The target is GD17469, a protein from the melanogaster subgroup of fruit flies. The sequence shown may be a single domain of it: MDASNVKHEPSDASIITLESSDGVIFPAEFRVVKVSETVKTMLAASALENGGNAIVPLPNVDAFILNKILIWADHHKNDDAQATEAVEVIPGSPPVISPWDASFMDVDLPTLFEIVHAAKYLEIKDLVALCCKTLANMIRGKTPEQICSIFNITNDL

The site is a largely hydrophobic helical surface near the C-terminus, with charged residues and loops along its edges. The binder is a 64-residue miniprotein with two helices, starting from: NSIEERIKEVEEMAEVLFDLIKKLRKKAKKTKNKKKRKYLDLIIDFLIFVADEFFKELYELKKQ

All structures and changes in binding here are a model's predictions, not observations. Each mutant is built on, and compared with, the best design so far, called the incumbent.

The first mutant carries M13D, in binder helix 1. The starting design has no reliably modelled placement on the target, so M13 has no known partners. The result is a large predicted gain, and the mutant becomes the incumbent. D13 lies against the target's R140 and hydrogen-bonds to the backbone of G141. A short, acidic side chain plausibly suits this loop, with its arginine and accessible backbone, and helps fix the binder's position.

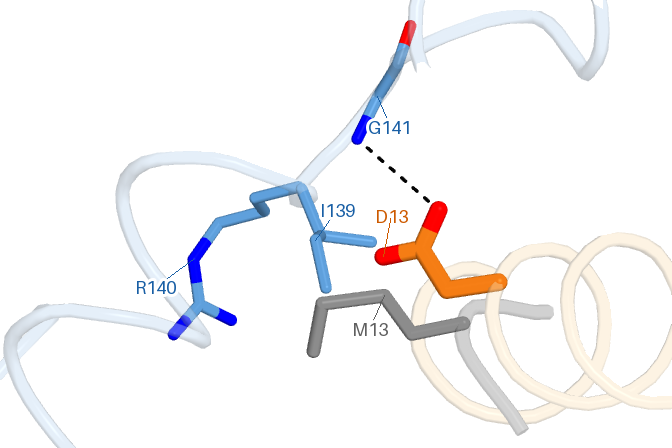
M13D beside target I139, R140 and G141, with the old side chain gray, the new one orange and target residues blue. Throughout, dashed lines are the polar contacts of just the one model drawn; the text counts only contacts that most of the models share.

L24A shortens a helix 1 leucine that rests on the target's I153. Predicted affinity falls sharply, and the change is dropped. Alanine keeps no consistent contact, and the binder also loses K23's contact with target L157 and K27's salt bridge to target D156. The leucine probably holds the target's tail against this end of the helix.

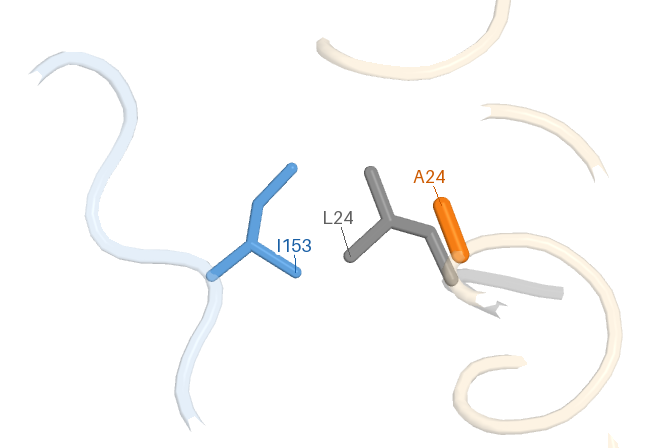
L24A with target I153.

L20D puts a charge in place of a leucine that touches the target's I147. It is predicted to diminish binding greatly, so L20 stays. The binder no longer has a dependable placement. The likely cost is pressing a carboxylate against a nonpolar surface that cannot replace its hydrogen bonds to water.

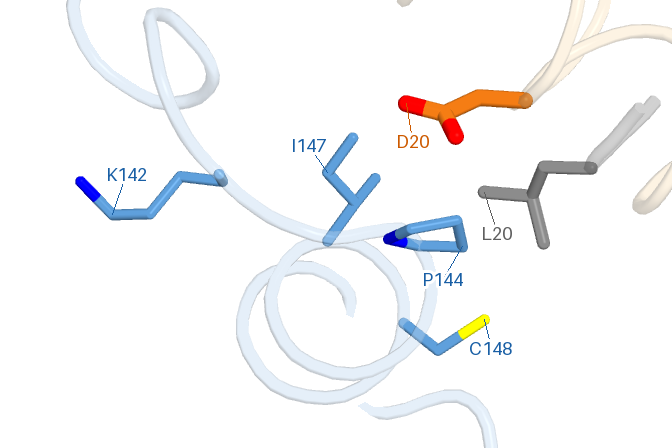
L20D near target K142, P144, I147 and C148.

D13I and V16Y come together, replacing the aspartate at the target's R140 and G141 and a valine that sits on its P144. This mutant is expected to be a much weaker binder and is set aside. Its position on the target is uncertain. Isoleucine cannot offer a side-chain hydrogen bond, and tyrosine may crowd the proline, but the two effects cannot be separated.

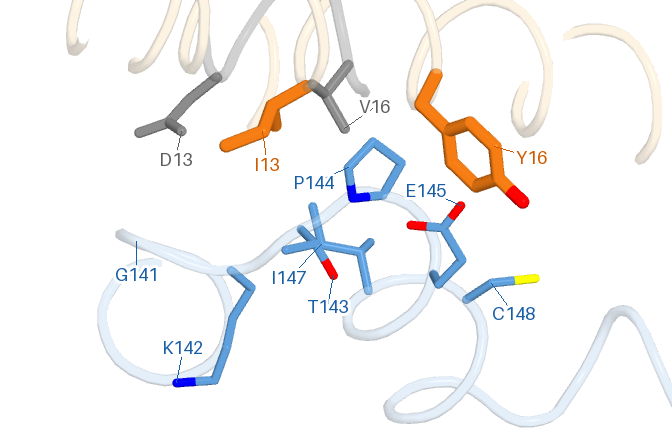
D13I and V16Y along the target stretch from G141 to C148, including P144.

F46M alters a helix 2 phenylalanine that contacts the target's F113, V116 and L135. Predicted affinity rises substantially, making this the incumbent. M46 meets F113, V116 and H117, while binder F49 picks up target C131. Methionine is still hydrophobic but slimmer and more flexible, which may let the helix settle better than a rigid ring allows.

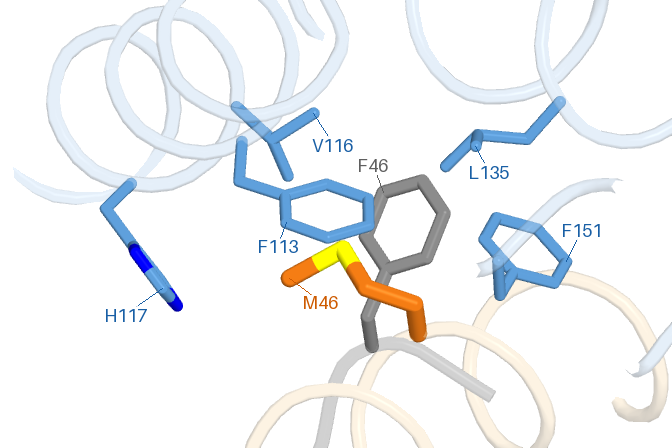
F46M among target F113, V116, H117, L135 and F151.

The next mutant pairs L47F with V50A. In the incumbent, L47 only grazes the target's I139, I147 and F151, and V50 lies against its L135, A136 and I139. The pair gives a predicted gain, and both changes are carried forward with D13 and M46.

F47 now fits against I139, I147, F151 and I153, while A50 keeps L135 and A136. Elsewhere, binder R6 hydrogen-bonds to the target's G92 backbone, D45 hydrogen-bonds to its H117, and E53 reaches its K133, though F49 leaves V128 and C131. The ring seems to fill space that leucine left open, and alanine may make room nearby. Neither is tested alone, so the credit is shared.

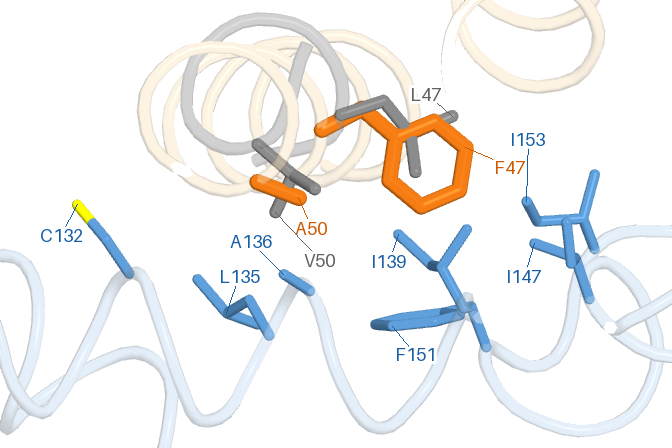
L47F and V50A with target L135, A136, I139, I147, F151 and I153.

L20D is now combined with K27V. Binder L20 touches the target's P144 and I147, and K27 forms a salt bridge with its D156 while lying along L157. The outcome is a large predicted loss, and neither change is kept. The binder shifts, bringing D20 to I139 and V27 to I147 and C148. Its Y39 gains target F113, but R6 loses its bond to G92 and D13 loses R140 and G141. Given its earlier result, L20D could explain this, so the effect of K27V remains unknown.

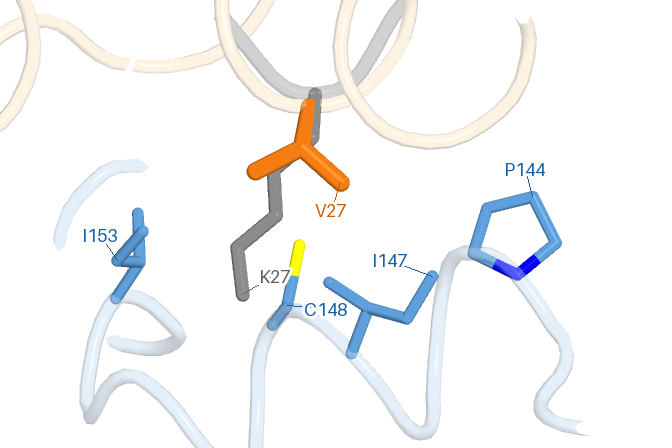
K27V with target P144, I147, C148 and I153, the old binder overlaid on the new pose.

E9D trims a helix 1 glutamate that has no lasting target contact. Predicted affinity is essentially unchanged, and the incumbent stands. Aspartate makes no steady contact either, as might be expected when one acid replaces another outside the interface.

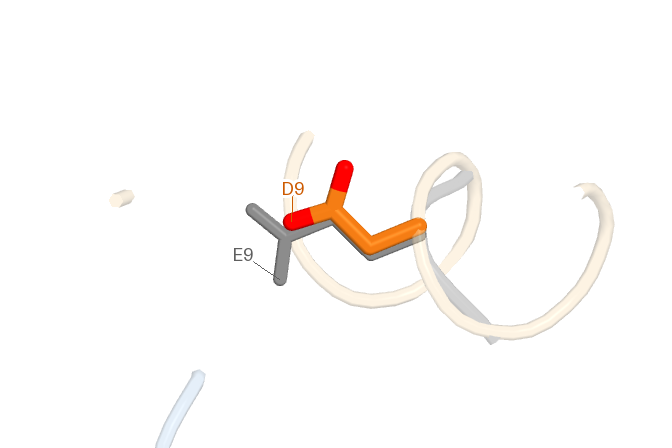
E9D, with no target residue close enough to draw.

K56I replaces a helix 2 lysine that likewise stays clear of the target. There is no appreciable predicted gain or loss, so K56 remains. I56 finds no partner, so its hydrophobic surface probably goes unused. Binder E53 gains a salt bridge to target K133, and L61 leaves target G92.

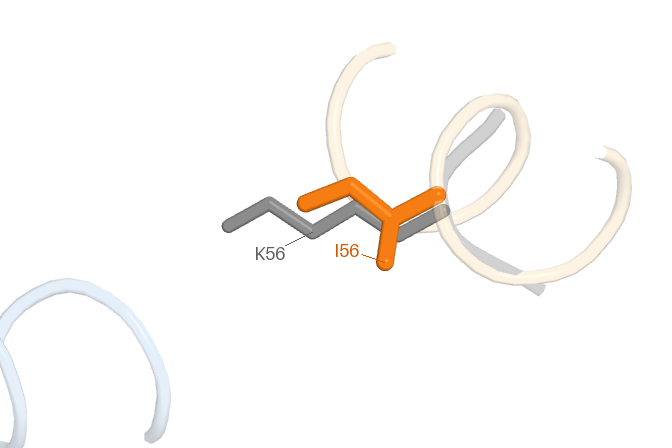
K56I, with no target residue near enough to show.

R6Q and L42N are made together. R6 hydrogen-bonds to the target's G92 backbone and touches G92 and P94, while L42 rests on its F113. The mutant is expected to bind about as well as the incumbent and is not adopted. Q6 keeps only the G92 contact, and N42 touches F113 and H117. Binder Y39 and Q64 gain target F113 and P91, respectively. Both positions may be peripheral enough to accept an amide, though offsetting effects are possible.

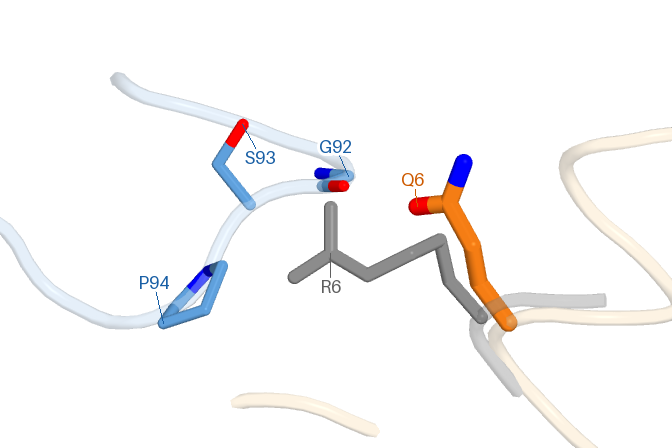
R6Q beside target G92, S93 and P94.

D45E lengthens the binder aspartate that hydrogen-bonds to the target's H117. Predicted affinity holds level, and D45 stays. Glutamate preserves the bond and also leans against the histidine, suggesting that either acid can reach it.

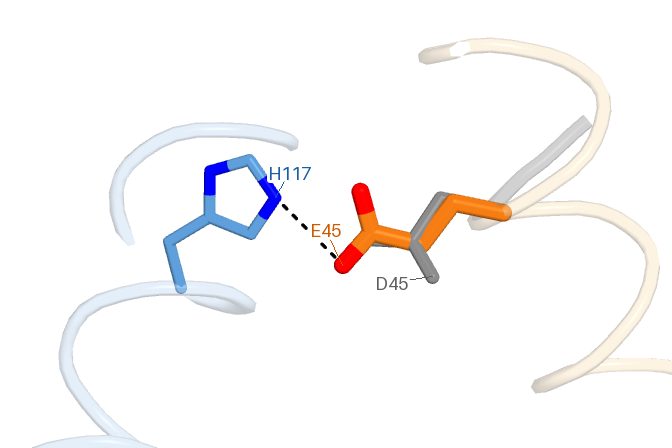
D45E with target H117.

E53Q removes the charge from a binder residue lying across the target's C132, K133 and A136. It is predicted to leave binding much the same and is not kept. Q53 touches the same residues, although binder D45 loses its bond to H117. The side chain's shape may matter more here than its charge.

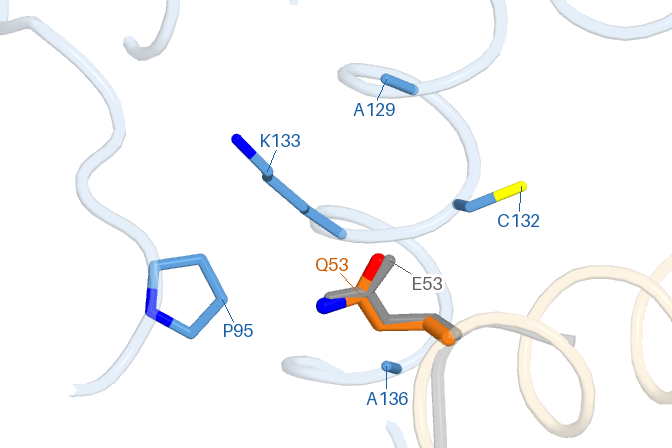
E53Q near target A129, C132, K133 and A136.

L17F enlarges a helix 1 leucine that contacts the target's I139. Predicted affinity drops steeply, and leucine is retained. F17 still touches I139, but helix 2 rearranges its contacts: F47 loses target I153, A50 loses A136 and D45 loses its bond to H117. Binder F49 regains V128 and C131, and Q64 reaches P91. Since F47 also meets I139, another ring may overcrowd this part of the core.

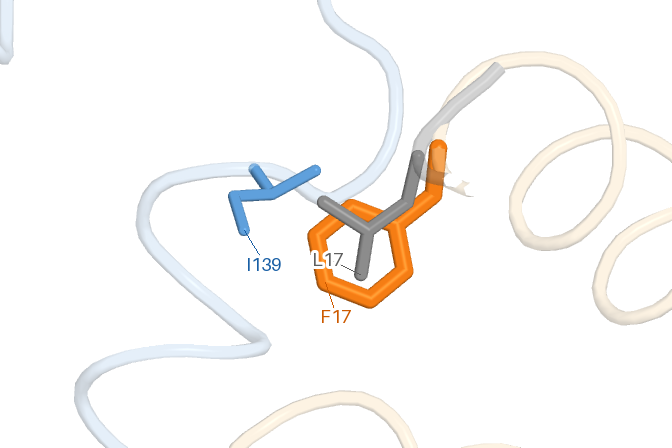
L17F with target I139.

K23S shortens a binder lysine that lies along the target's L157. The predicted effect on binding is negligible, and the incumbent is unchanged. Serine only brushes L157, and binder R6 loses its bond to G92. This lysine's contact with the tail appears dispensable.

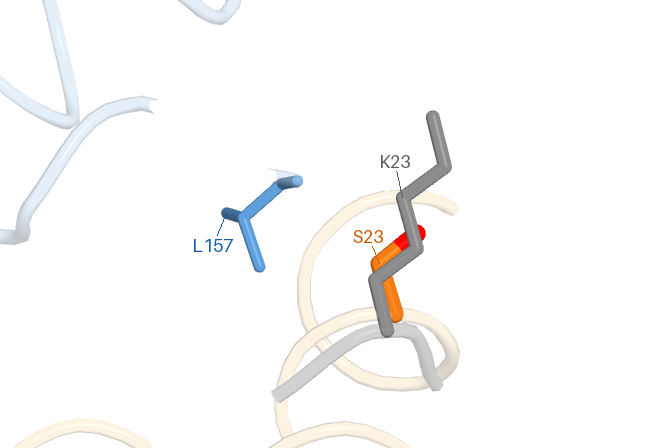
K23S with target L157.

R6L swaps the binder arginine at the target's G92 and P94 for leucine. Predicted affinity neither rises nor falls appreciably, so R6 stays. Leucine touches G92 without the hydrogen bond or the P94 contact, implying that these add little.

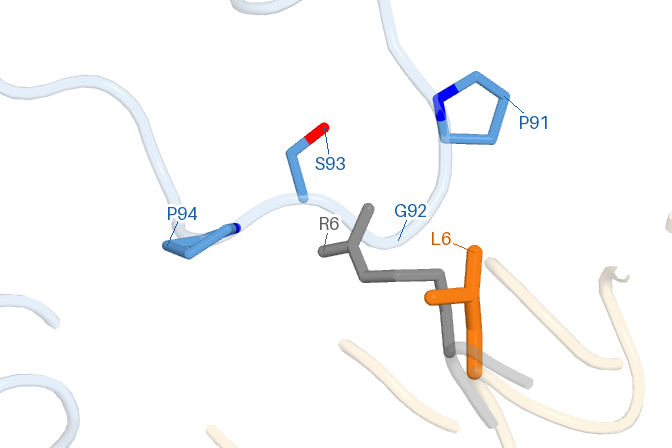
R6L beside the target loop from P91 to P94.

R6V puts a smaller, branched residue in place of that same arginine. This mutant is expected to be a comparable binder and is not carried forward. V6 scarcely reaches target G92, binder L61 loses G92, and D45 loses its bond to H117. As with glutamine and leucine, the result suggests that position 6 bears little load.

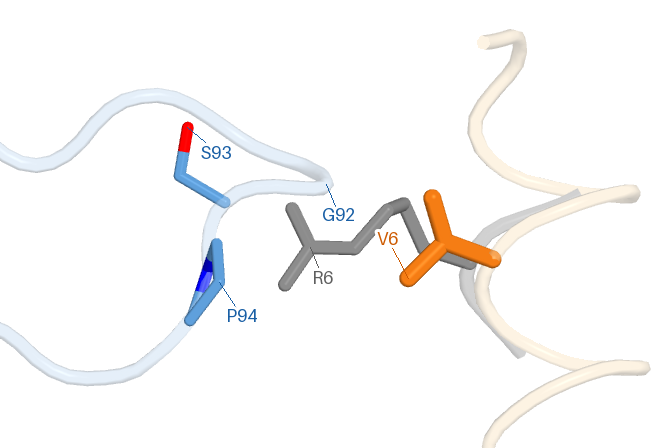
R6V beside target G92, S93 and P94.

L61T changes a leucine near the end of helix 2 that touches the target's G92. Predicted binding is about the same, and the incumbent stands. Threonine makes only glancing contact, and binder D45 again loses its bond to H117. This loop seems to contribute little from either helix.

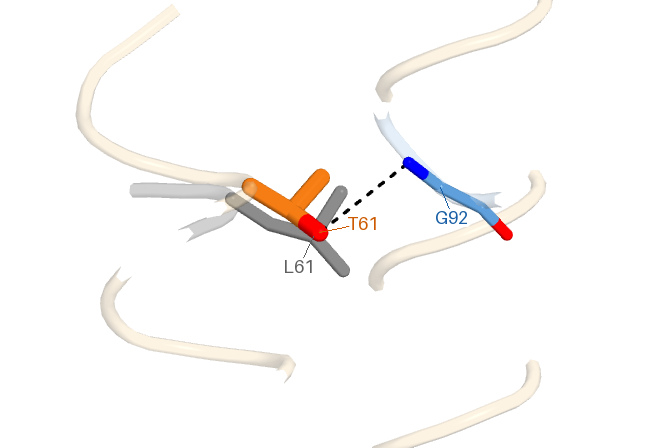
L61T with target G92.

The best design overall carries M13D, F46M, L47F and V50A. It has a confidently modelled interface and is expected to be a much stronger binder than the start: NSIEERIKEVEEDAEVLFDLIKKLRKKAKKTKNKKKRKYLDLIIDMFIFAADEFFKELYELKKQ

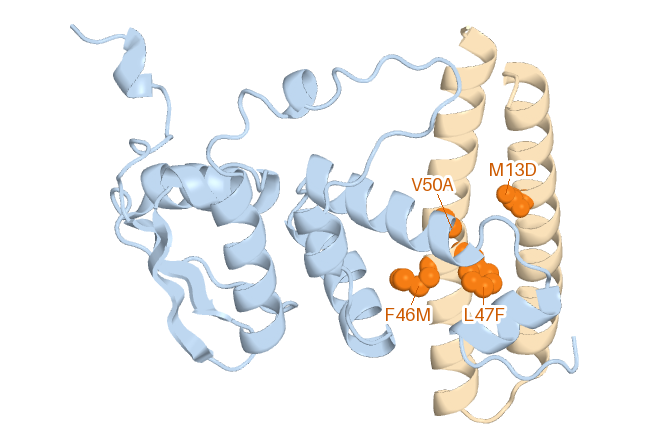
The final complex, with the target pale blue, the binder pale orange and side chains that differ from the start as orange spheres.

The predictions favor a closely fitted hydrophobic core. On binder helix 1, they favor leucine at 17 against target I139, at 20 against P144 and I147, and at 24 against I153. On helix 2, they prefer flexible methionine at 46 against F113, V116, H117 and L135, and the pairing of phenylalanine at 47, among I139, I147, F151 and I153, with a small alanine at 50. Binder I43, F49 and F54 extend this surface, but are never varied.

At the edge, the predictions favor aspartate at binder position 13, beside target R140 and the G141 backbone. The modelled salt bridges from binder K27 to target D156 and from E57 to R140 are not tested in isolation. Binder positions 6, 9, 23, 42, 45, 53, 56 and 61 tolerate the replacements tried, with no clear predicted gain. The changes to avoid, by these predictions, are a charge at 20, truncation at 24, phenylalanine at 17 or 46, and the combination of isoleucine at 13 with tyrosine at 16.